The target is a small ribosomal subunit protein uS10 domain-containing protein from a Thermoprotei archaeon.

Target sequence: MIVIRIQSTVYEDMYTLCSEIADMCKKLGINVKGPIYLPTKVLVLKYRRRKKLKVYRCKMFIECNESEFRRLLKTIEIPKTIRMEITVTRASHRESTH

Starting nanobody, numbered sequentially along the chain: QVQLVESGGGLVQAGDSLRLSCAASGRLSKIKEMAWFRQAPGKEREFVAAISLNYNIWYYADSVRGRFTISKDNAKNTVNLRMNSLKSEDTAIYYCAAEKKSVLLPTVYRDSYWYWGQGTQVTVSS

Computed backbone of the complex, before any changes:
């Protein structure tokens, strides 16, 4: 299982990317939970007290193997404003018990 | 062609922090991804973290997410692993690895990495 966390300072970039990933999962028959849109994070710049930076966030849970994940992201363009964190739960353990 | 040298390992107490560095040299123009793996005695080498050099994408094993941070310094051709809240289970030899092909894999196979460092020992005592 894969957890994808996406964030951007540009709302439309975060939203569009999350929607495209979810749509491609459905097209490929890959189970997906989300997108889950998380509370917007507000950062106050230390030396510019009146300046606030909004960070828009999304989380998705995707049940796929690595070849499915590779195909999923091949067709998706990732804007430079996107920061993406991918957490891999122990999915590749070869089954000696398998 | 490509040489990787790890540094920063040592003996620390549980709960401590440590920073590993991987210096890359040689023909670096085609390197697309760098990673950290680790191997504890009697266990197979396992994935820890990876960073894409082409995208703002990070990969973490579930066991280290939130505690470890991988980062890159393109000016110095280094990749760093900051390890916080260390546990005895983190005791291992840590290896730096590099790959020329763009890899967006959720689990980074050790067989996908062409270049490897010699490793640096991290020991976490209670």

All structures and binding effects described here are computational predictions, with no experimental measurement behind them.

The first trial makes the change P106F in CDR3, and by the model's reckoning the variant is a stronger binder than the starting nanobody. Pro106 only grazes the target's Glu66 and Val88, whereas Phe106 rests against its Ile2, Glu66 and Phe69. The larger aromatic side chain probably buries enough hydrophobic surface to outweigh the loss of a hydrogen bond from the binder's Thr107 to the target's Glu66. This variant becomes the parent sequence, on which subsequent changes are made.

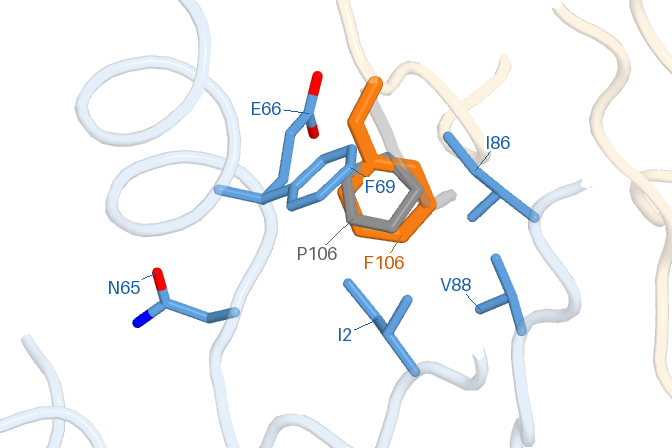
P106F near the target's Ile2, Glu66 and Phe69, with the old side chain in gray, the new one in orange and target residues in blue. These views use one predicted model apiece and draw its polar contacts as dashes; the description keeps to bonds found in a majority of the models.

Introducing W58T, V108D and S112P is predicted to lower binding. In CDR2, Thr58 keeps the backbone hydrogen bonds to the target's Met84 and Ile86 but loses the tryptophan's packing against Arg83 and Met84 on the same strand. In CDR3, Asp108 gives up the valine's contact with the target's Val88, and Pro112 makes no stable contact. Reduced packing is a plausible cause, and the parent sequence is retained.

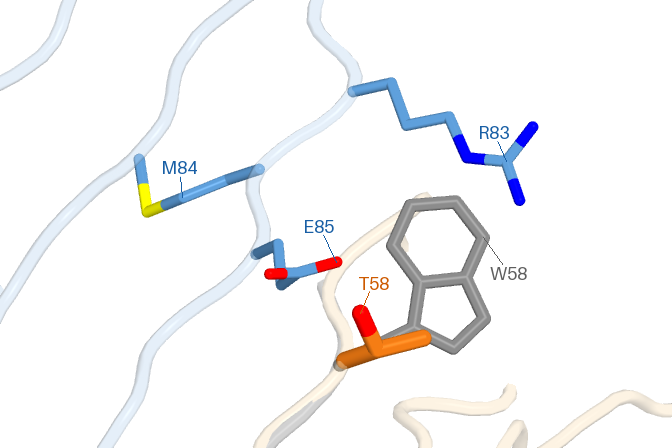
W58T beside the target's Arg83, Met84 and Glu85.

In the calculations, the combination Y55L, Y59I, L104P and T107Q appears to boost binding. In CDR2, residue 55 moves from the target's Ile78 to Lys80, while Ile59 preserves the contact with Ile86. In CDR3, Pro104 lies against the target's helical Arg70, where leucine only brushed Leu73 and Ile78, and Gln107 lightly touches Glu66. The binder's Trp58 and Phe106 each lose some packing, so the source of the gain is unclear. All four changes are carried forward.

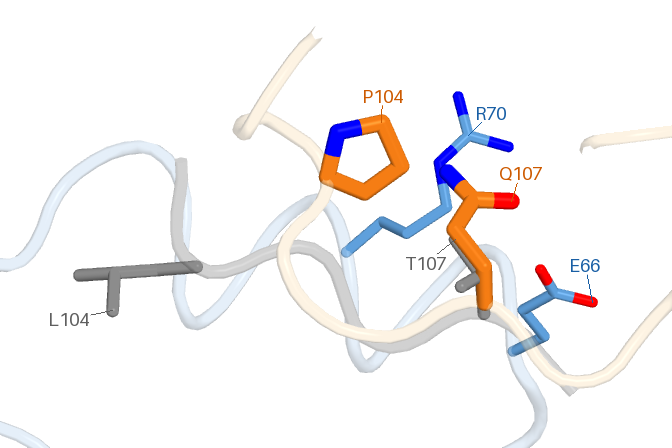
L104P and T107Q near the target's Glu66 and Arg70, with the old binder superposed on the new pose.

With L55I, I57E and P104F assessed together, the binder is predicted to underperform the parent sequence by a wide margin. No reliable binding pose emerges, so the new contacts cannot be described. The original residues lie against the target's Lys80, Met84 and Arg70, respectively. A carboxylate at 57 would be a poor partner for methionine, although the other changes may contribute. The variant is discarded.

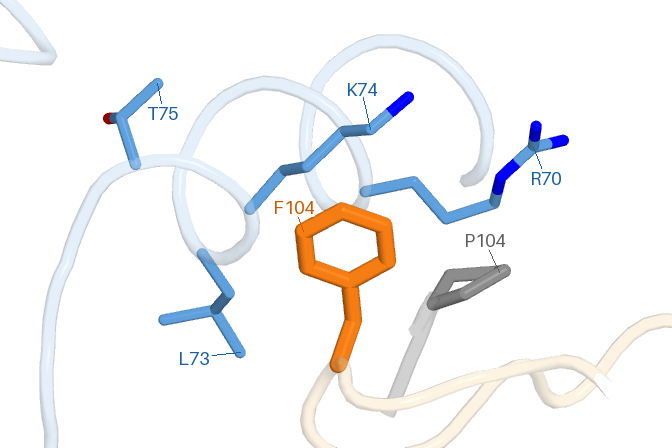
P104F near the target's Arg70, Leu73 and Lys74, with the variant superposed on the earlier design's pose.

For the variant carrying L55G, I57F, W58R and Y109D, predicted affinity is much lower than for the parent sequence. Phe57 reaches the target's Ile86 as well as Met84, but Gly55 and Asp109 lose their contacts with its Lys80 and Glu66. Arg58 replaces packing against the target's Arg83 with a nearby positive charge, which is likely to be repulsive. The pose shifts, and the binder's Asn56 loses its hold on the target's Lys80 and Arg83. None of these changes is kept.

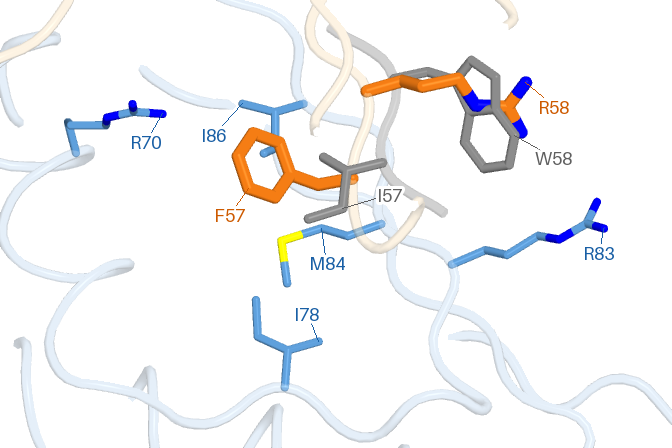
W58R and I57F beside the target's Arg83, Met84 and Ile86.

By the model's reckoning, the I57L, I59L, F106Y and S112I variant is a far weaker binder than the parent sequence, and it is set aside without a dependable pose. In the parent sequence, the two isoleucines meet the target's Met84 and Ile86, while Phe106 sits against its Phe69, Ile86 and Val88. The mostly conservative changes may disturb this hydrophobic fit through altered branching or an added hydroxyl, but their effects cannot be separated.

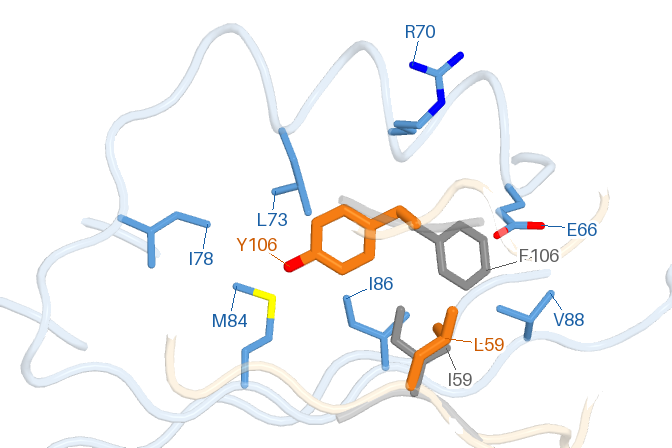
F106Y and I59L near the target's Leu73, Met84, Ile86 and Val88.

Introducing N56D alone is expected to lower binding. Asp56 still lies against the target's Arg83 and pairs with the backbone of Met84, but the hydrogen bond to the backbone of Lys80 disappears. The asparagine amide can donate a hydrogen bond and a carboxylate cannot, which probably explains the result. Neither the neighboring positive charges nor new contacts from the binder's Trp58 to the target's Glu85 compensate, so Asn56 stays.

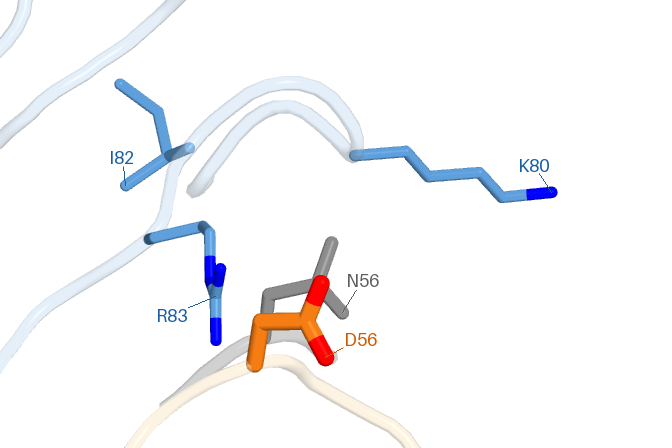
N56D beside the target's Lys80, Ile82 and Arg83.

As modelled, L55V, N56V, F106L and V108W together appear to compromise binding severely. Trp108 spreads over the target's Ile2, Glu66, Phe69 and Val88, where valine met only Glu66, and Leu106 exchanges the target's Val88 for Leu73. However, Val55 no longer reaches the target's Lys80, and Val56 cannot hydrogen-bond to that residue's backbone. More packing in CDR3 does not rescue this combination, and the parent sequence stands.

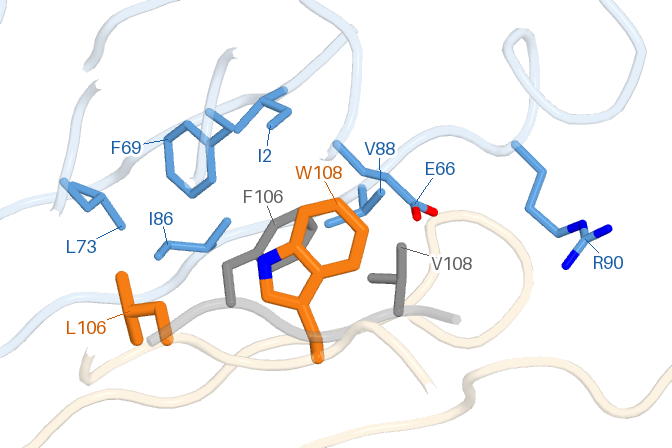
F106L and V108W near the target's Ile2, Phe69, Leu73 and Val88.

Assessed with I59Y, V103E and V108D, the binder is predicted to outperform the parent sequence. The restored Tyr59 contacts the target's Arg70 as well as Ile86. Glu103 trades packing on the target's Lys74 for a glancing contact with Arg71, and Asp108 leaves Glu66. The pose shifts, and Glu33 in the binder's CDR1 forms a salt bridge with the target's Arg70. Better engagement of this basic helix may account for the gain, though no change is isolated. This variant becomes the parent sequence, including V108D, previously part of a losing combination.

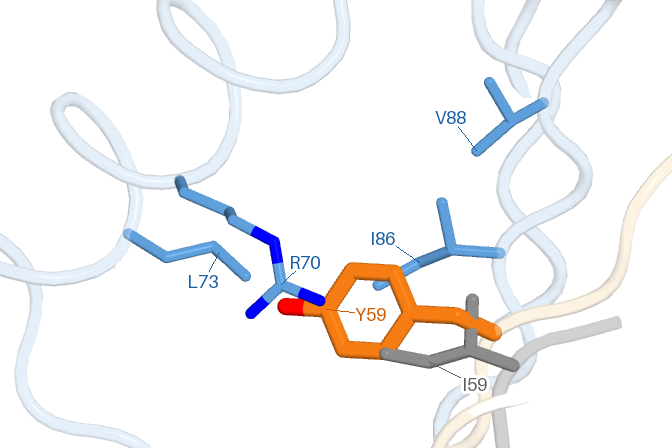
I59Y near the target's Arg70, Leu73 and Ile86.

With N56D, W58S, Q107S and Y109N, predicted affinity is much lower than for the parent sequence, and no credible pose is found. The binder's Gln107 and Tyr109 have no stable target contacts to lose. Suspicion falls more readily on CDR2, where the changes remove both the amide that bonds to the target's Lys80 and the ring that covers its Arg83 and Met84. The variant is dropped.

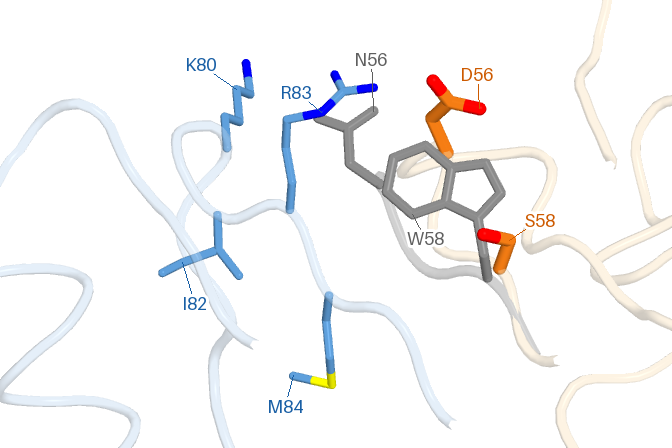
W58S and N56D near the target's Lys80, Arg83 and Met84, with the variant superposed on the earlier design's pose.

By the model's reckoning, the E33P, Y59S and Y113R variant binds far more weakly than the parent sequence. All three positions lose contact with the target's Arg70: Pro33 cannot form the salt bridge, Ser59 reaches only Ile86, and Arg113 lacks even the tyrosine's light touch. The pose shifts, and new hydrogen bonds from the binder's Leu55 and Trp58 do not make up the difference. The result suggests that engaging the target's Arg70 matters, and the changes are not retained.

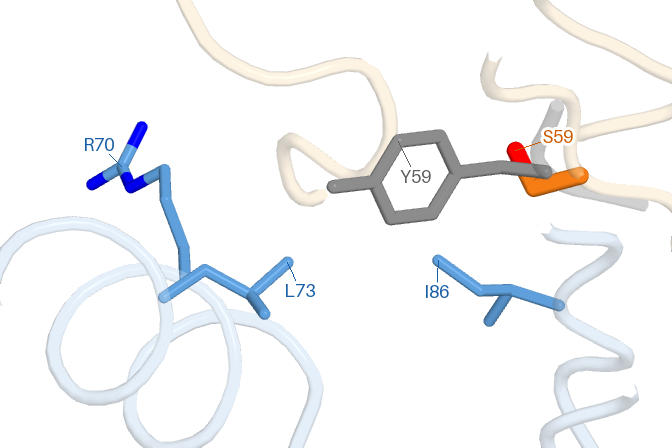
Y59S near the target's Arg70, Leu73 and Ile86.

Introducing N56D, I57V and Q107S is predicted to lower binding. Val57 maintains the contact with the target's Met84, and the backbone of residue 107 gains a hydrogen bond to the target's Ser67. Asp56, however, again lacks the bond to the target's Lys80 backbone, consistent with its effect as a single change. The parent sequence is kept.

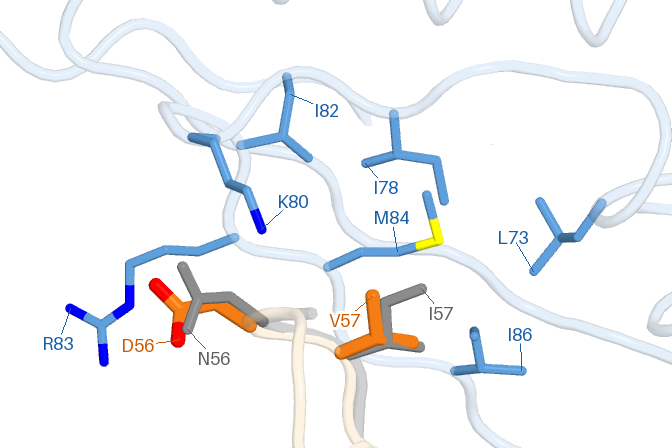
N56D and I57V near the target's Lys80, Arg83 and Met84.

In the calculations, N56D, I57V and W58T appear to compromise binding heavily, leaving no trustworthy pose. The preceding variant shares the first two changes but keeps Trp58, holds a pose and suffers less. This comparison points to the tryptophan's packing on the target's Arg83 and Met84, although the variants also differ at binder position 107. This variant is also discarded.

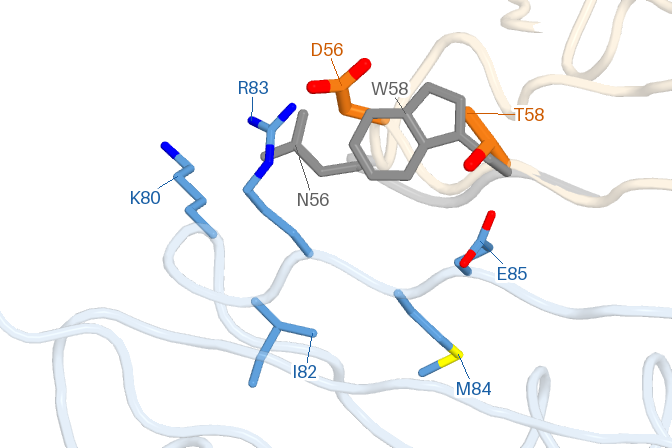
W58T and N56D near the target's Lys80, Arg83 and Met84, with the variant superposed on the earlier design's pose.

When Y59E, Y109E, S112W and Y113D are assessed, the binder is predicted to fall far short of the parent sequence, and it cannot be placed with confidence. Of the residues replaced, only Tyr59 packs firmly, against the target's Arg70 and Ile86. Glutamate might complement the arginine but would cover the isoleucine poorly. Added acidity is apparently insufficient in itself, and the changes are left behind.

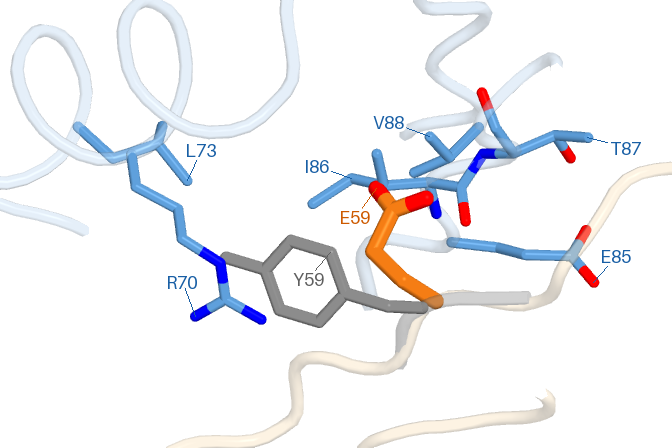
Y59E near the target's Arg70, Leu73 and Ile86, with the variant superposed on the earlier design's pose.

For the K100L, D108E and Y109F variant, all in CDR3, predicted affinity is lower than for the parent sequence. Lys100 lies against the target's Arg70 despite their like charges, and leucine removes the contact along with any repulsion. Binder residues 108 and 109 make no stable contact before or after. The lost packing or an accompanying shift in pose may be responsible, and the parent sequence remains.

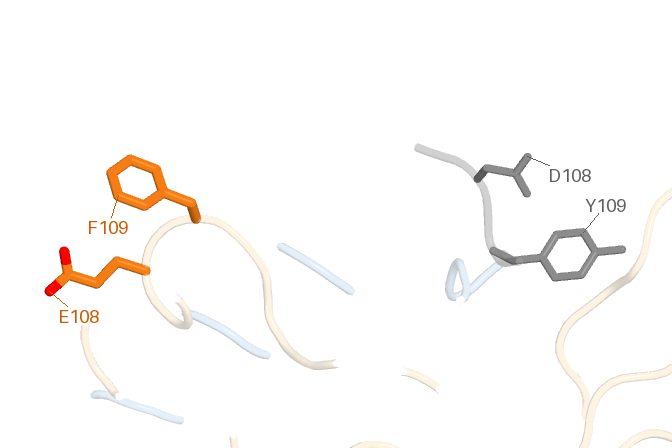
Y109F and D108E, with the old binder superposed on the new pose and no target residue close enough to be drawn.

By the model's reckoning, Y109D alone gives a weaker binder than the parent sequence. Neither side chain makes a stable target contact, so the contacts do not explain the result. Because the pose shifts, an indirect role for tyrosine in shaping CDR3 is possible. Tyr109 is retained.

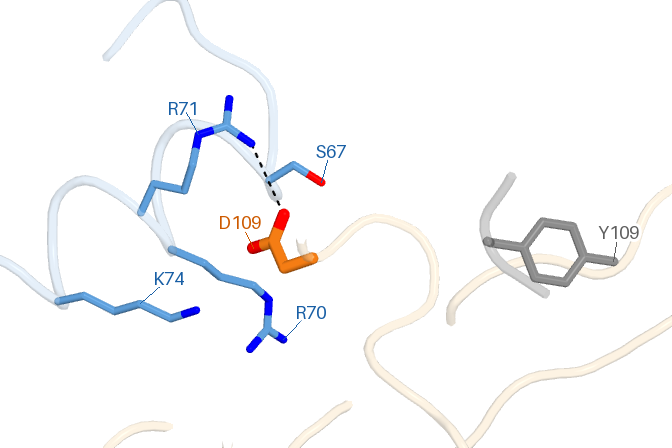
Y109D with the target's Ser67, Arg70, Arg71 and Lys74, the old binder being superposed on the new pose.

Introducing I57P, K100V, D108Q and Y109W is expected to lower binding sharply, and no reliable pose results. Ile57 normally rests on the target's Met84, between two binder residues that pair with the target's backbone, and proline could distort this segment. The loss of Lys100, which contacts the target's Arg70, may add to the damage. The variant is not taken further.

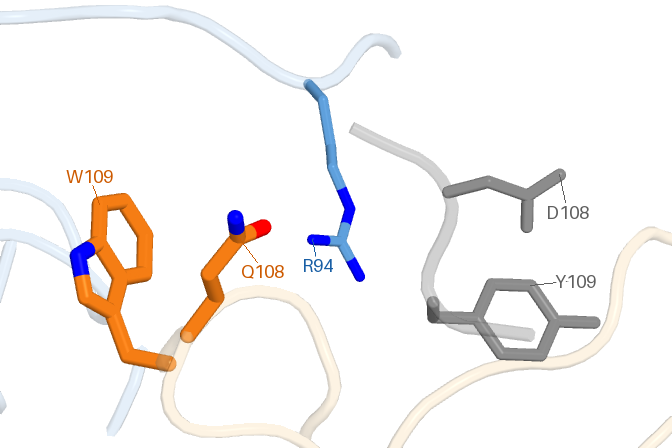
Y109W and D108Q with the target's Arg94, the variant being superposed on the earlier design's pose.

As modelled, L55M, N56V, Y59E and E103L appear to compromise binding greatly, again without a dependable pose. Leu55 and Glu103 only brush the target's Ile78 and Arg71. The likelier liabilities are Val56, which lacks the amide that bonds to the target's Lys80, and Glu59, which lacks the ring that spans its Arg70 and Ile86. The parent sequence is unchanged.

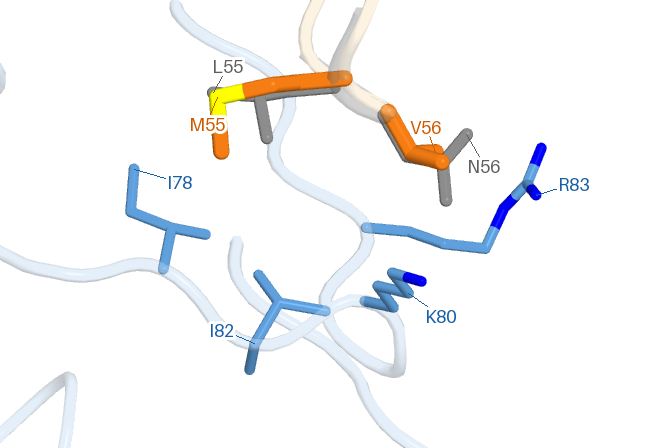
N56V and L55M near the target's Ile78, Lys80 and Arg83, with the variant superposed on the earlier design's pose.

Assessed with E33N, W58R, Y109N and S112P, the binder is predicted to underperform the parent sequence. Asn33 loses the salt bridge and only grazes the target's Arg70, as does Pro112, while Asn109 makes no stable contact. Arg58 again sets a positive charge beside the target's Arg83 in place of aromatic packing. In the shifted pose, the binder's Glu99 takes over the salt bridge to the target's Arg70, which may limit the loss, but the variant is not adopted.

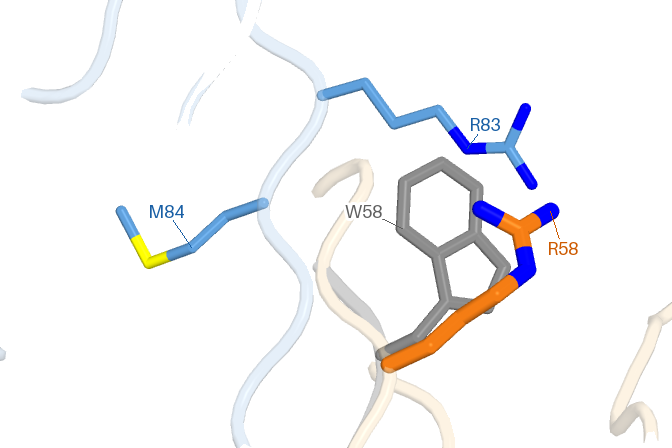
W58R beside the target's Arg83 and Met84.

The best design overall is that of the ninth trial, which has a confidently modelled interface and is predicted to bind far better than the starting nanobody. It carries Y55L, V103E, L104P, P106F, T107Q and V108D, with position 59 returned to tyrosine.

Final sequence: QVQLVESGGGLVQAGDSLRLSCAASGRLSKIKEMAWFRQAPGKEREFVAAISLNLNIWYYADSVRGRFTISKDNAKNTVNLRMNSLKSEDTAIYYCAAEKKSEPLFQDYRDSYWYWGQGTQVTVSS

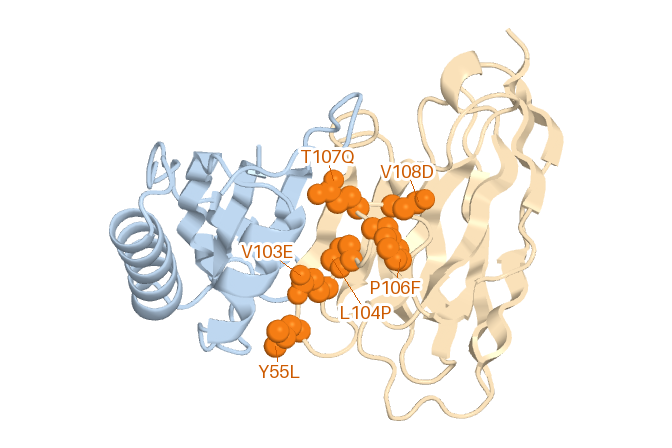
The final complex, with the target in pale blue, the binder in pale orange and side chains that differ from the start as orange spheres.

The predictions favor a binder that pairs with the target's strand from Arg83 to Val88, through backbone hydrogen bonds from Asn56 and Trp58 in CDR2 and from Tyr60 and Asp62 in the framework. The framework's Arg65 adds a salt bridge to the target's Glu85, although neither it nor these other framework residues are varied. Along the strand, the preferred binder side chains are an amide at 56 for the target's Lys80 backbone, a hydrophobic residue at 57 for Met84, and a large aromatic at 58 over Arg83 and Met84.

The second anchor is the target's helical Arg70, where the predictions favor an acidic partner at binder position 33, a tyrosine at 59 that also reaches the target's Ile86, and retention of Lys100. In CDR3, phenylalanine improves on proline at 106, although it is not among the main contacts of the final pose, and tyrosine is preferred to aspartate at 109 despite making no stable contact there. The clearest change to avoid is aspartate at 56. On the weaker evidence of combined changes, the predictions also disfavor valine at 56, glutamate or proline at 57, small or positively charged residues at 58, and serine or glutamate at 59.